The site on this DUF636 domain protein from Eurotiales poses a problem of mixed chemistry: nonpolar strand residues lie near cysteines and loops bearing both kinds of charge. A minibinder, here of 94 residues, must cover the greasy surface without leaving polar groups unpartnered. Nothing here is measured: all structures and binding effects are computed predictions.

Target sequence: MSAKTCMGACLCGKLKYRIDLSPDQPLPKLVICHCISCKRYTGSAYSSNIIVPQSAFTFTSGEPKLFMDDTDAGPKLRRQFCGDCGSPITSEPNQSPDLIVIKSGTLYDRDLFTEVGAEIYCSRKDKFLDNLSGAHPRMEKGTE

Starting design: GDDDEDEDEIATGYEQIFIQKGNKLYLFLFLYKYSKKKKDTQSATAYVYAIDLDKDDFDFKKLDYELKGKSPKELKKMLENNPEEIIEETEKSN

Predicted starting complex, target first:
Amino acid sequence: MSAKTCMGACLCGKLKYRIDLSPDQPLPKLVICHCISCKRYTGSAYSSNIIVPQSAFTFTSGEPKLFMDDTDAGPKLRRQFCGDCGSPITSEPNQSPDLIVIKSGTLYDRDLFTEVGAEIYCSRKDKFLDNLSGAHPRMEKGTE
Amino acid sequence: GDDDEDEDEIATGYEQIFIQKGNKLYLFLFLYKYSKKKKDTQSATAYVYAIDLDKDDFDFKKLDYELKGKSPKELKKMLENNPEEIIEETEKSN
Repeated sequence: MSAKTCMGACLCGKLKYRIDLSPDQPLPKLVICHCISCKRYTGSAYSSNIIVPQSAFTFTSGEPKLFMDDTDAGPKLRRQFCGDCGSPITSEPNQSPDLIVIKSGTLYDRDLFTEVGAEIYCSRKDKFLDNLSGAHPRMEKGTE
Repeated sequence: GDDDEDEDEIATGYEQIFIQKGNKLYLFLFLYKYSKKKKDTQSATAYVYAIDLDKDDFDFKKLDYELKGKSPKELKKMLENNPEEIIEETEKSN
């Protein structure tokens, strides 16, 4: 595997980042999260994520906006997102500041990330997800 | 100054193992360094993080535990062969 830099951006393109991998390093595994906070932060039925060391992650363009997602029991997570378009980029645990969780939908080459390492909070999975192979219409093209 | 170590290209990398035990998800993060000059793995260490699956989100806690070995393969085999023993040691230390 040649030297790897995985890049991504927010919807509007103003906030960009890179993730640095060594040539011999396998790609991070996906983590699928069904928790309520992930659903609200992403506006989706679940979040799709990769977890990397903070040292591997760099914002390369733009300025992220910061949301301190604390609880009554104290700090929980910091979240960085694009303040112009709202795209969620990171979830950063306060109790493990050397880790960063990246919303994998913002990666440019996201189809390279095929292995799921964990699916968590499965008891909170939305039931409609069991029906995605059902009889609803399927369109081969998106919007044009 | 005179430190030849600055001229060696030390590559860093990481690998991950996720293990659920009880109500927790454990993440073992293998950090390793590879010397291009020596074409050899210099060291490998595994750090352990956990989240409580009864709570919410990615609120990982880093546990006070290190597992060291000569290579990433050795550490990975230790974790794959004996994950519950290592987790129990980690929980006793924390």

## Design 1

Mutating the binder's first strand, Y to L at position 14 and F to M at position 18, is computed to be unfavorable. Binder L14 retains target P28, V52 and P53 but loses L21 and Q25, while M18 gives up target I51 and G117. The aromatic rings probably cover these surfaces more fully.

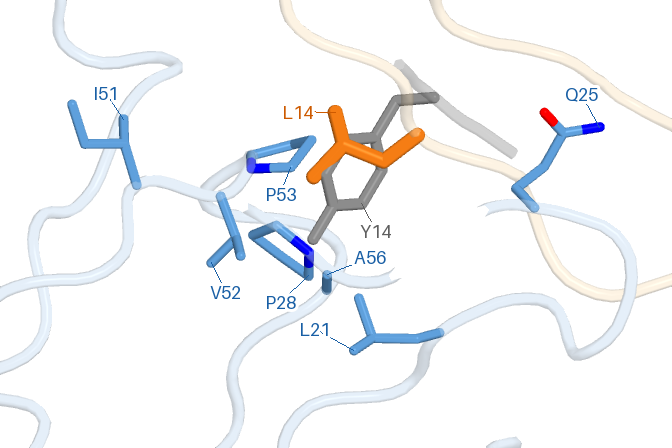
Y to L at binder position 14 near target L21, Q25, P28 and P53, with the old side chain gray, the new orange and target residues blue. Throughout, dashed lines are the polar contacts of just the one model drawn; the discussion ignores those that don't recur across predictions.

## Design 2

Y to F at position 14, with F to M at loop position 58, is computed to be favorable, giving the best design so far. Binder F14 keeps the tyrosine's packing, adds target A56 and hydrogen-bonds to Q25 through its backbone, so the hydroxyl seems dispensable. Binder M58 stays against target V31, I51 and V101, though it leaves C38 and I120. Both mutations carry forward, their contributions unresolved.

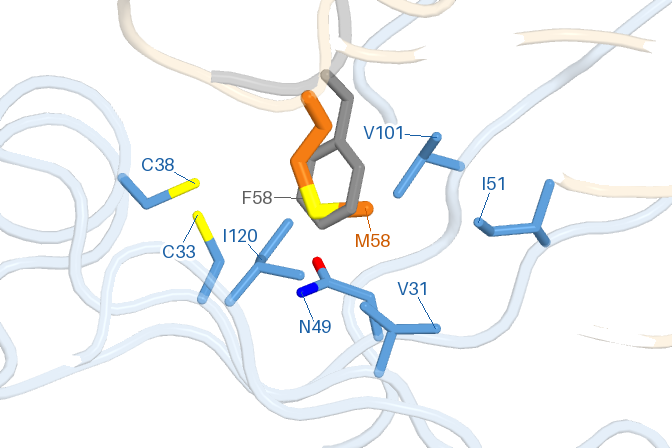
F to M at binder position 58, among target V31, C33, I51 and V101.

## Design 3

The pairing of F to N at position 14 and L to E at position 27 is computed to be unfavorable. Binder N14 hydrogen-bonds to the backbone of target S22 but abandons V52, P53 and A56. On the second strand, E27 only grazes target L99, which leucine packed against. Polar groups seem poorly matched to these nonpolar surfaces.

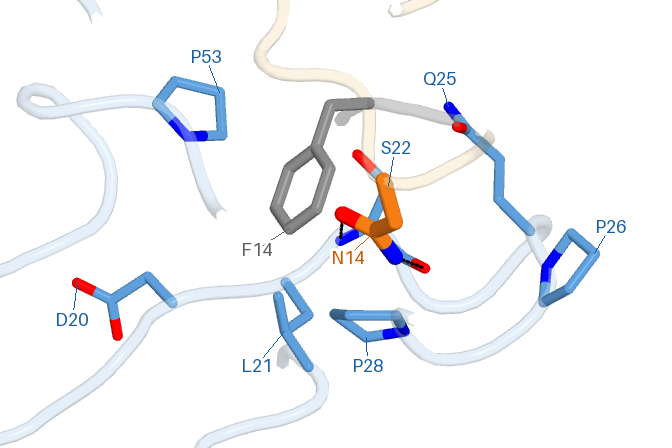
F to N at binder position 14, near target L21, S22, Q25 and P28.

## Design 4

With F to L at position 14 and E to A at position 15, the change is computed to be unfavorable. Binder L14 packs only against target L21, and A15 loses target P26. Leucine again covers less than a ring, although both mutations may contribute.

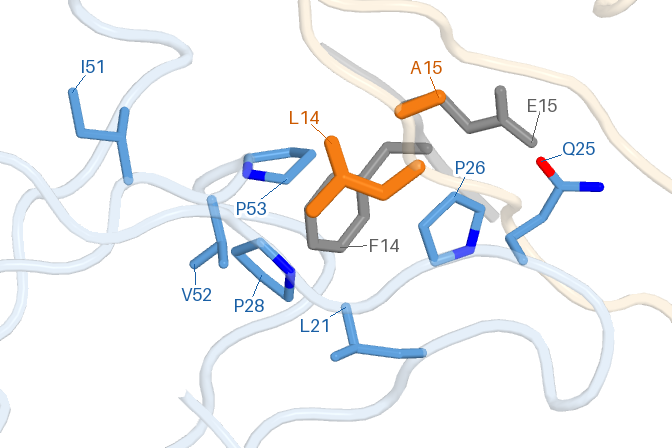
F to L at binder position 14 and E to A at 15, near target L21, P26 and P28.

## Design 5

Two loop mutations, D to I at position 57 and K to S at position 61, are computed to be strongly unfavorable. Binder D57 forms salt bridges with target K76 and R79, which isoleucine cannot replace. That loss plausibly outweighs both relief from the like charge of target D69 and a new hydrogen bond from binder S61 to target Q95.

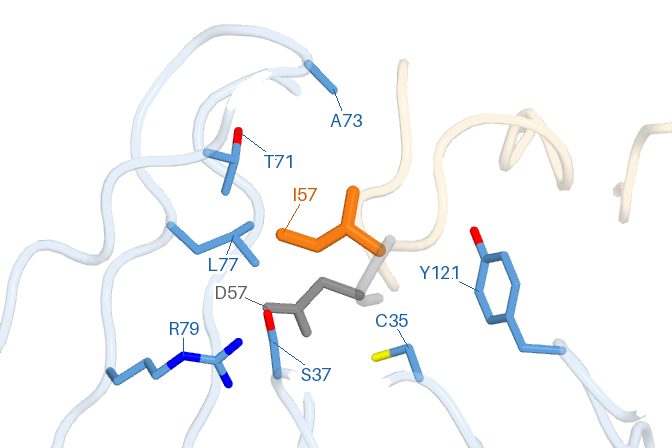
D to I at binder position 57, near target T71, L77 and R79.

## Design 6

K to W at position 55, alongside F to Y at position 60, is computed to be highly unfavorable. No reliable binding arrangement emerges, so contacts cannot explain the result. Previously, binder K55 bonded to target R124 through its backbone, and F60 lay against target I51 and L99, where a hydroxyl might be unwelcome.

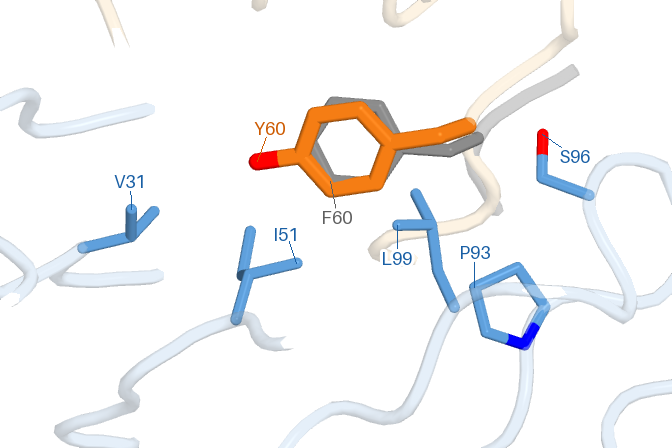
F to Y at binder position 60, near target I51, P93 and L99.

## Design 7

Introducing L to F at position 27 and D to T at position 57 is computed to be very unfavorable, leaving the binder's placement uncertain. Threonine, like isoleucine, lacks the charge to pair with target K76 and R79, but crowding by binder F27 near target L99 could also matter.

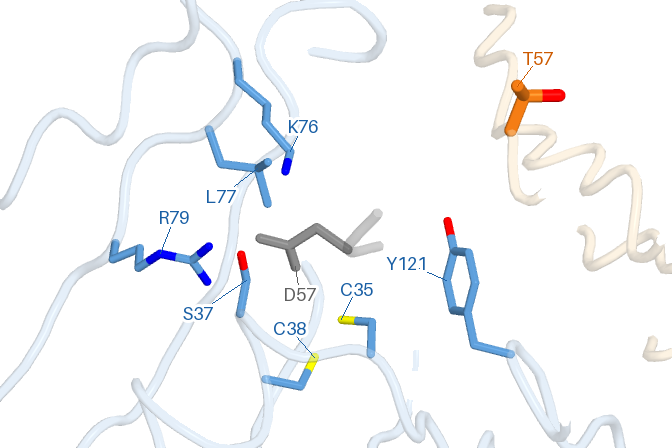
D to T at binder position 57, overlaid on the earlier pose near target K76, L77 and R79.

## Design 8

Together, G to Y at position 13, Y to F at position 49 and D to E at position 59 are computed to be unfavorable. Binder Y13 gains packing on target Q25. However, F49 on the third strand lacks the hydroxyl that bonded to target D98, and E59 loses target L77 and the hydrogen bond to Q95. The lost polar pairings may explain the decline.

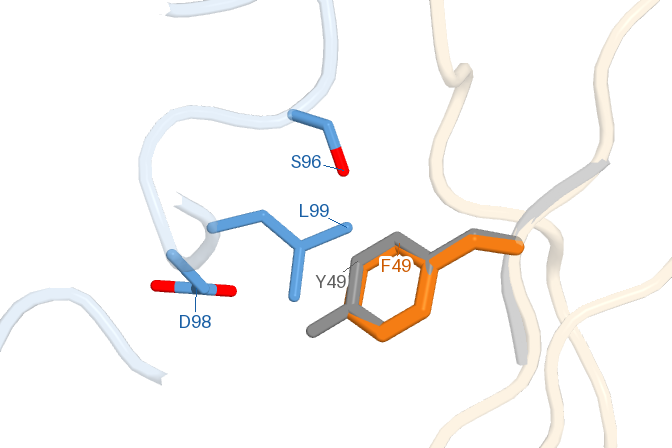
Y to F at binder position 49, beside target S96, D98 and L99.

## Design 9

The combination of F to K at position 60 and K to M at position 61 is computed to be strongly unfavorable. Binder K60 leaves target I51 and L99 for a salt bridge with D72, while M61 takes over the contacts with target L99 and S96. The loop apparently rearranges without making up for the missing ring.

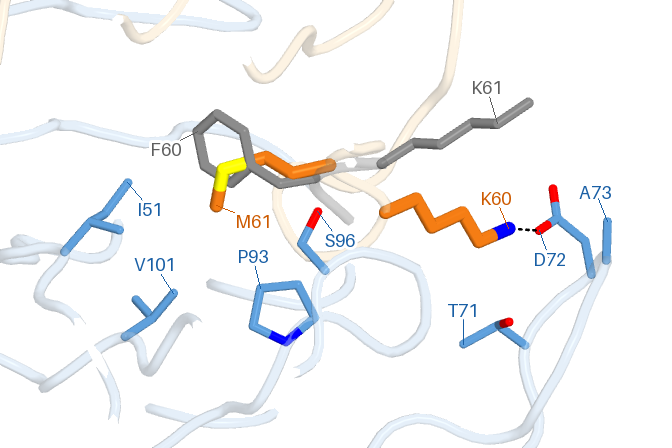
F to K at binder position 60 and K to M at 61, near target D72, P93 and S96.

## Design 10

F to K at position 60, now with K to Y at position 62, is computed to be highly unfavorable. No dependable pose is found. Losing the nonpolar ring may contribute, as may removing the charge that paired binder K62 with target D98.

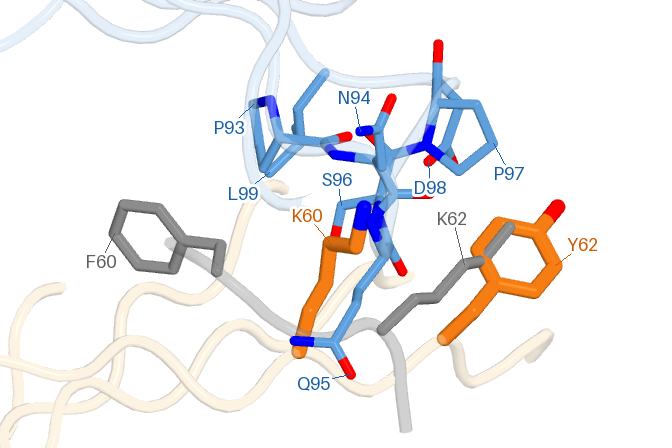
F to K at binder position 60 and K to Y at 62, overlaid on the earlier pose near target S96, D98 and L99.

## Design 11

Exchanging I to L at position 51 and L to I at position 79 is computed to be favorable, and this becomes the best design so far. Binder residue 51, on the third strand, only brushes target I120 and Y121 either way, and helical residue 79 has no stable target contact. Binder K36 newly meets target M1, but the contacts hardly explain the gain.

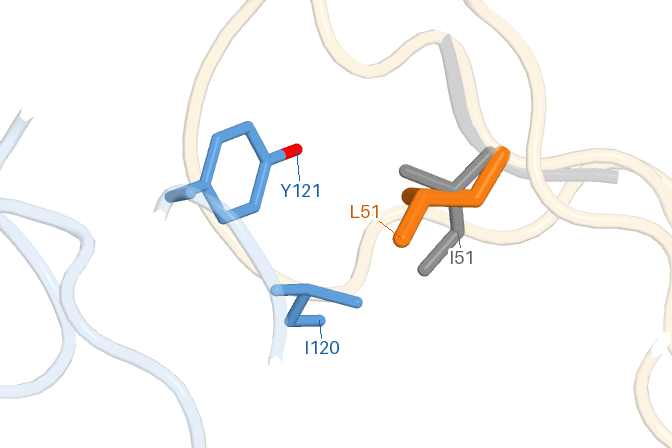
I to L at binder position 51, beside target I120 and Y121.

## Design 12

L to I at position 31, M to N at position 58 and K to I at position 61 are computed to be roughly neutral and are not retained. Binder residues 31 and 61 keep their respective partners, target P53 and Q95. Binder N58 loses methionine's extensive packing, perhaps offset by new contacts from binder Y34 to target P23 and binder D59 to target N94.

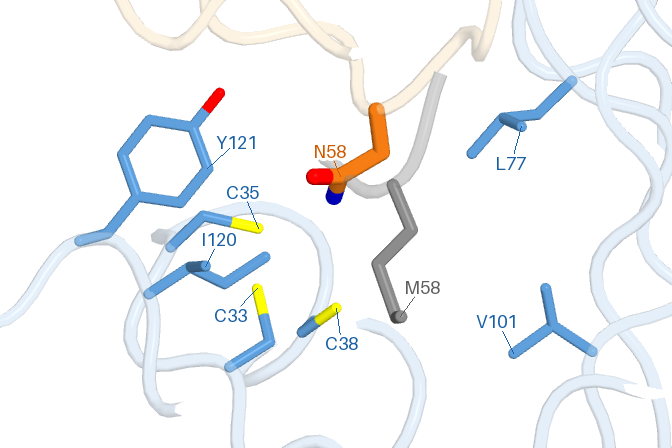
M to N at binder position 58, near target C33, C38, V101 and I120.

## Design 13

Mutating G to L at position 13, F to S at position 18 and Y to S at position 49 is computed to be very unfavorable. The complex cannot be modelled with confidence. Serine plausibly leaves bare the surfaces both rings covered, around target V31 and L99, though no single mutation can be blamed.

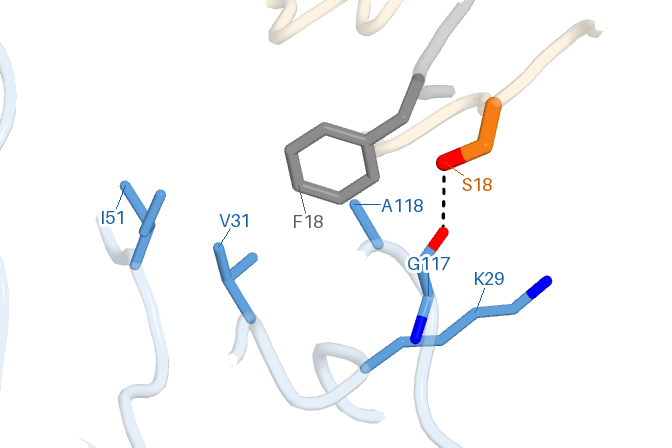
F to S at binder position 18, near target V31, I51 and G117.

## Design 14

For T to W at position 12 with Y to L at position 49, the effect is computed to be unfavorable. Binder W12 reaches target P53, S55 and A56, but its neighbor F14 loses target Q25 and A56, suggesting competition for space. Binder L49 keeps target L99 while forfeiting S96 and the hydrogen bond to D98.

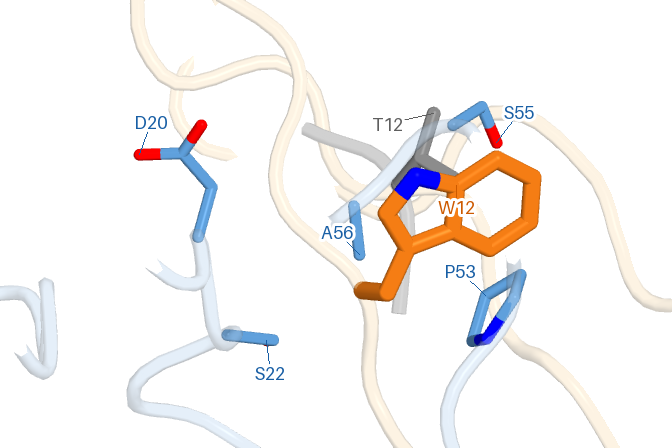
T to W at binder position 12 near target P53, S55 and A56, with the old binder overlaid on the new pose.

## Design 15

Q to M at position 16, joined by F to A at position 60, is computed to be strongly unfavorable. Binder M16 trades hydrogen bonds to the backbone of target K29 and I51 for packing on I51. Binder A60 keeps its backbone bond to target S96 but loses I51 and L99, suggesting that the ring itself matters.

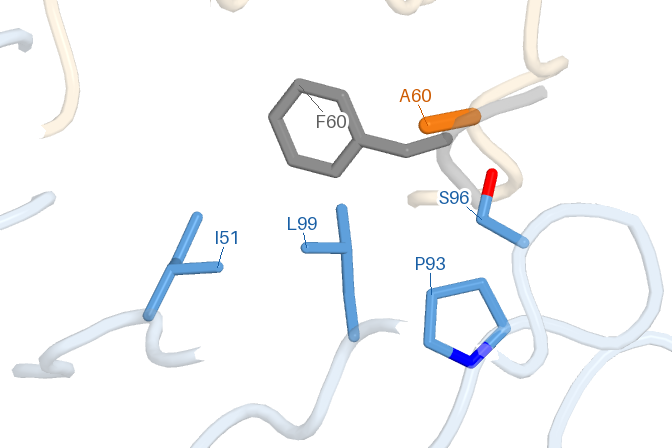
F to A at binder position 60, near target I51, S96 and L99.

## Design 16

Q to S at position 16, K to L at position 36 and K to G at position 55 are computed to be favorable, and all are kept. Binder S16 bonds through its backbone to target K29, and G55 preserves the backbone bond to target R124. Binder L36, in a loop, adds target P23 to its contact with M1. Added nonpolar packing and less positive charge near target R124 may help, but neither is tested alone.

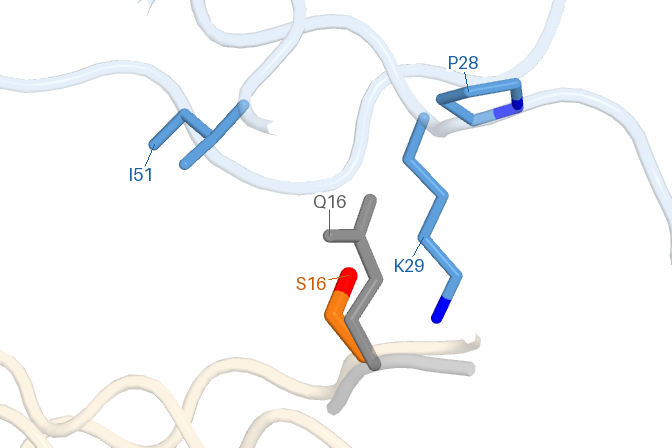
Q to S at binder position 16, near target P28, K29 and I51.

## What the predictions favor

Design 16 is the best overall, with a confidently modelled interface and a large predicted improvement over the start. It carries binder F14, S16, L36, L51, G55, M58 and I79.

Final design: GDDDEDEDEIATGFESIFIQKGNKLYLFLFLYKYSLKKKDTQSATAYVYALDLDGDDMDFKKLDYELKGKSPKELKKMIENNPEEIIEETEKSN

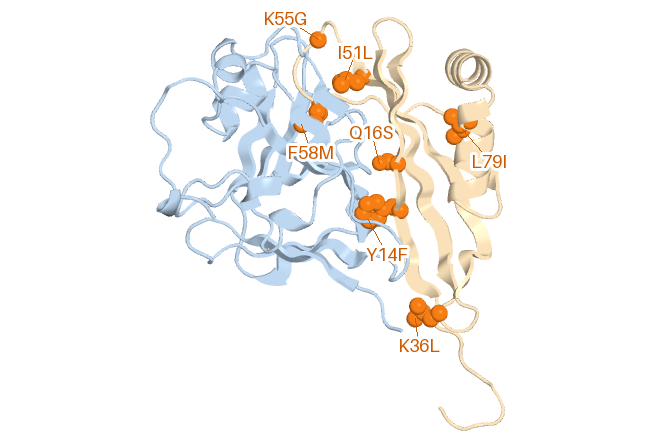
The final complex, with the target pale blue, the binder pale orange and side chains differing from the start as orange spheres.

Because mutations always come in groups, each preference is an inference. On the binder's strands, the predictions favor aromatic rings at position 14, against target L21, P28 and P53, and at position 18, against target V31 and I51. Position 49 suits tyrosine, which both covers target L99 and hydrogen-bonds to D98.

In the binder's loop, they favor phenylalanine at position 60 beside target I51, and complementary charges: D56 with target K76 and R124, D57 with target R79, and K62 with target D98. Methionine fits position 58, which appears more tolerant, and small residues suffice at positions 16 and 55, where backbone bonds serve.

The changes to avoid are shrinking the rings at binder positions 14, 18 and 60, placing polar groups on those nonpolar patches, neutralizing D57 and removing the hydroxyl of Y49.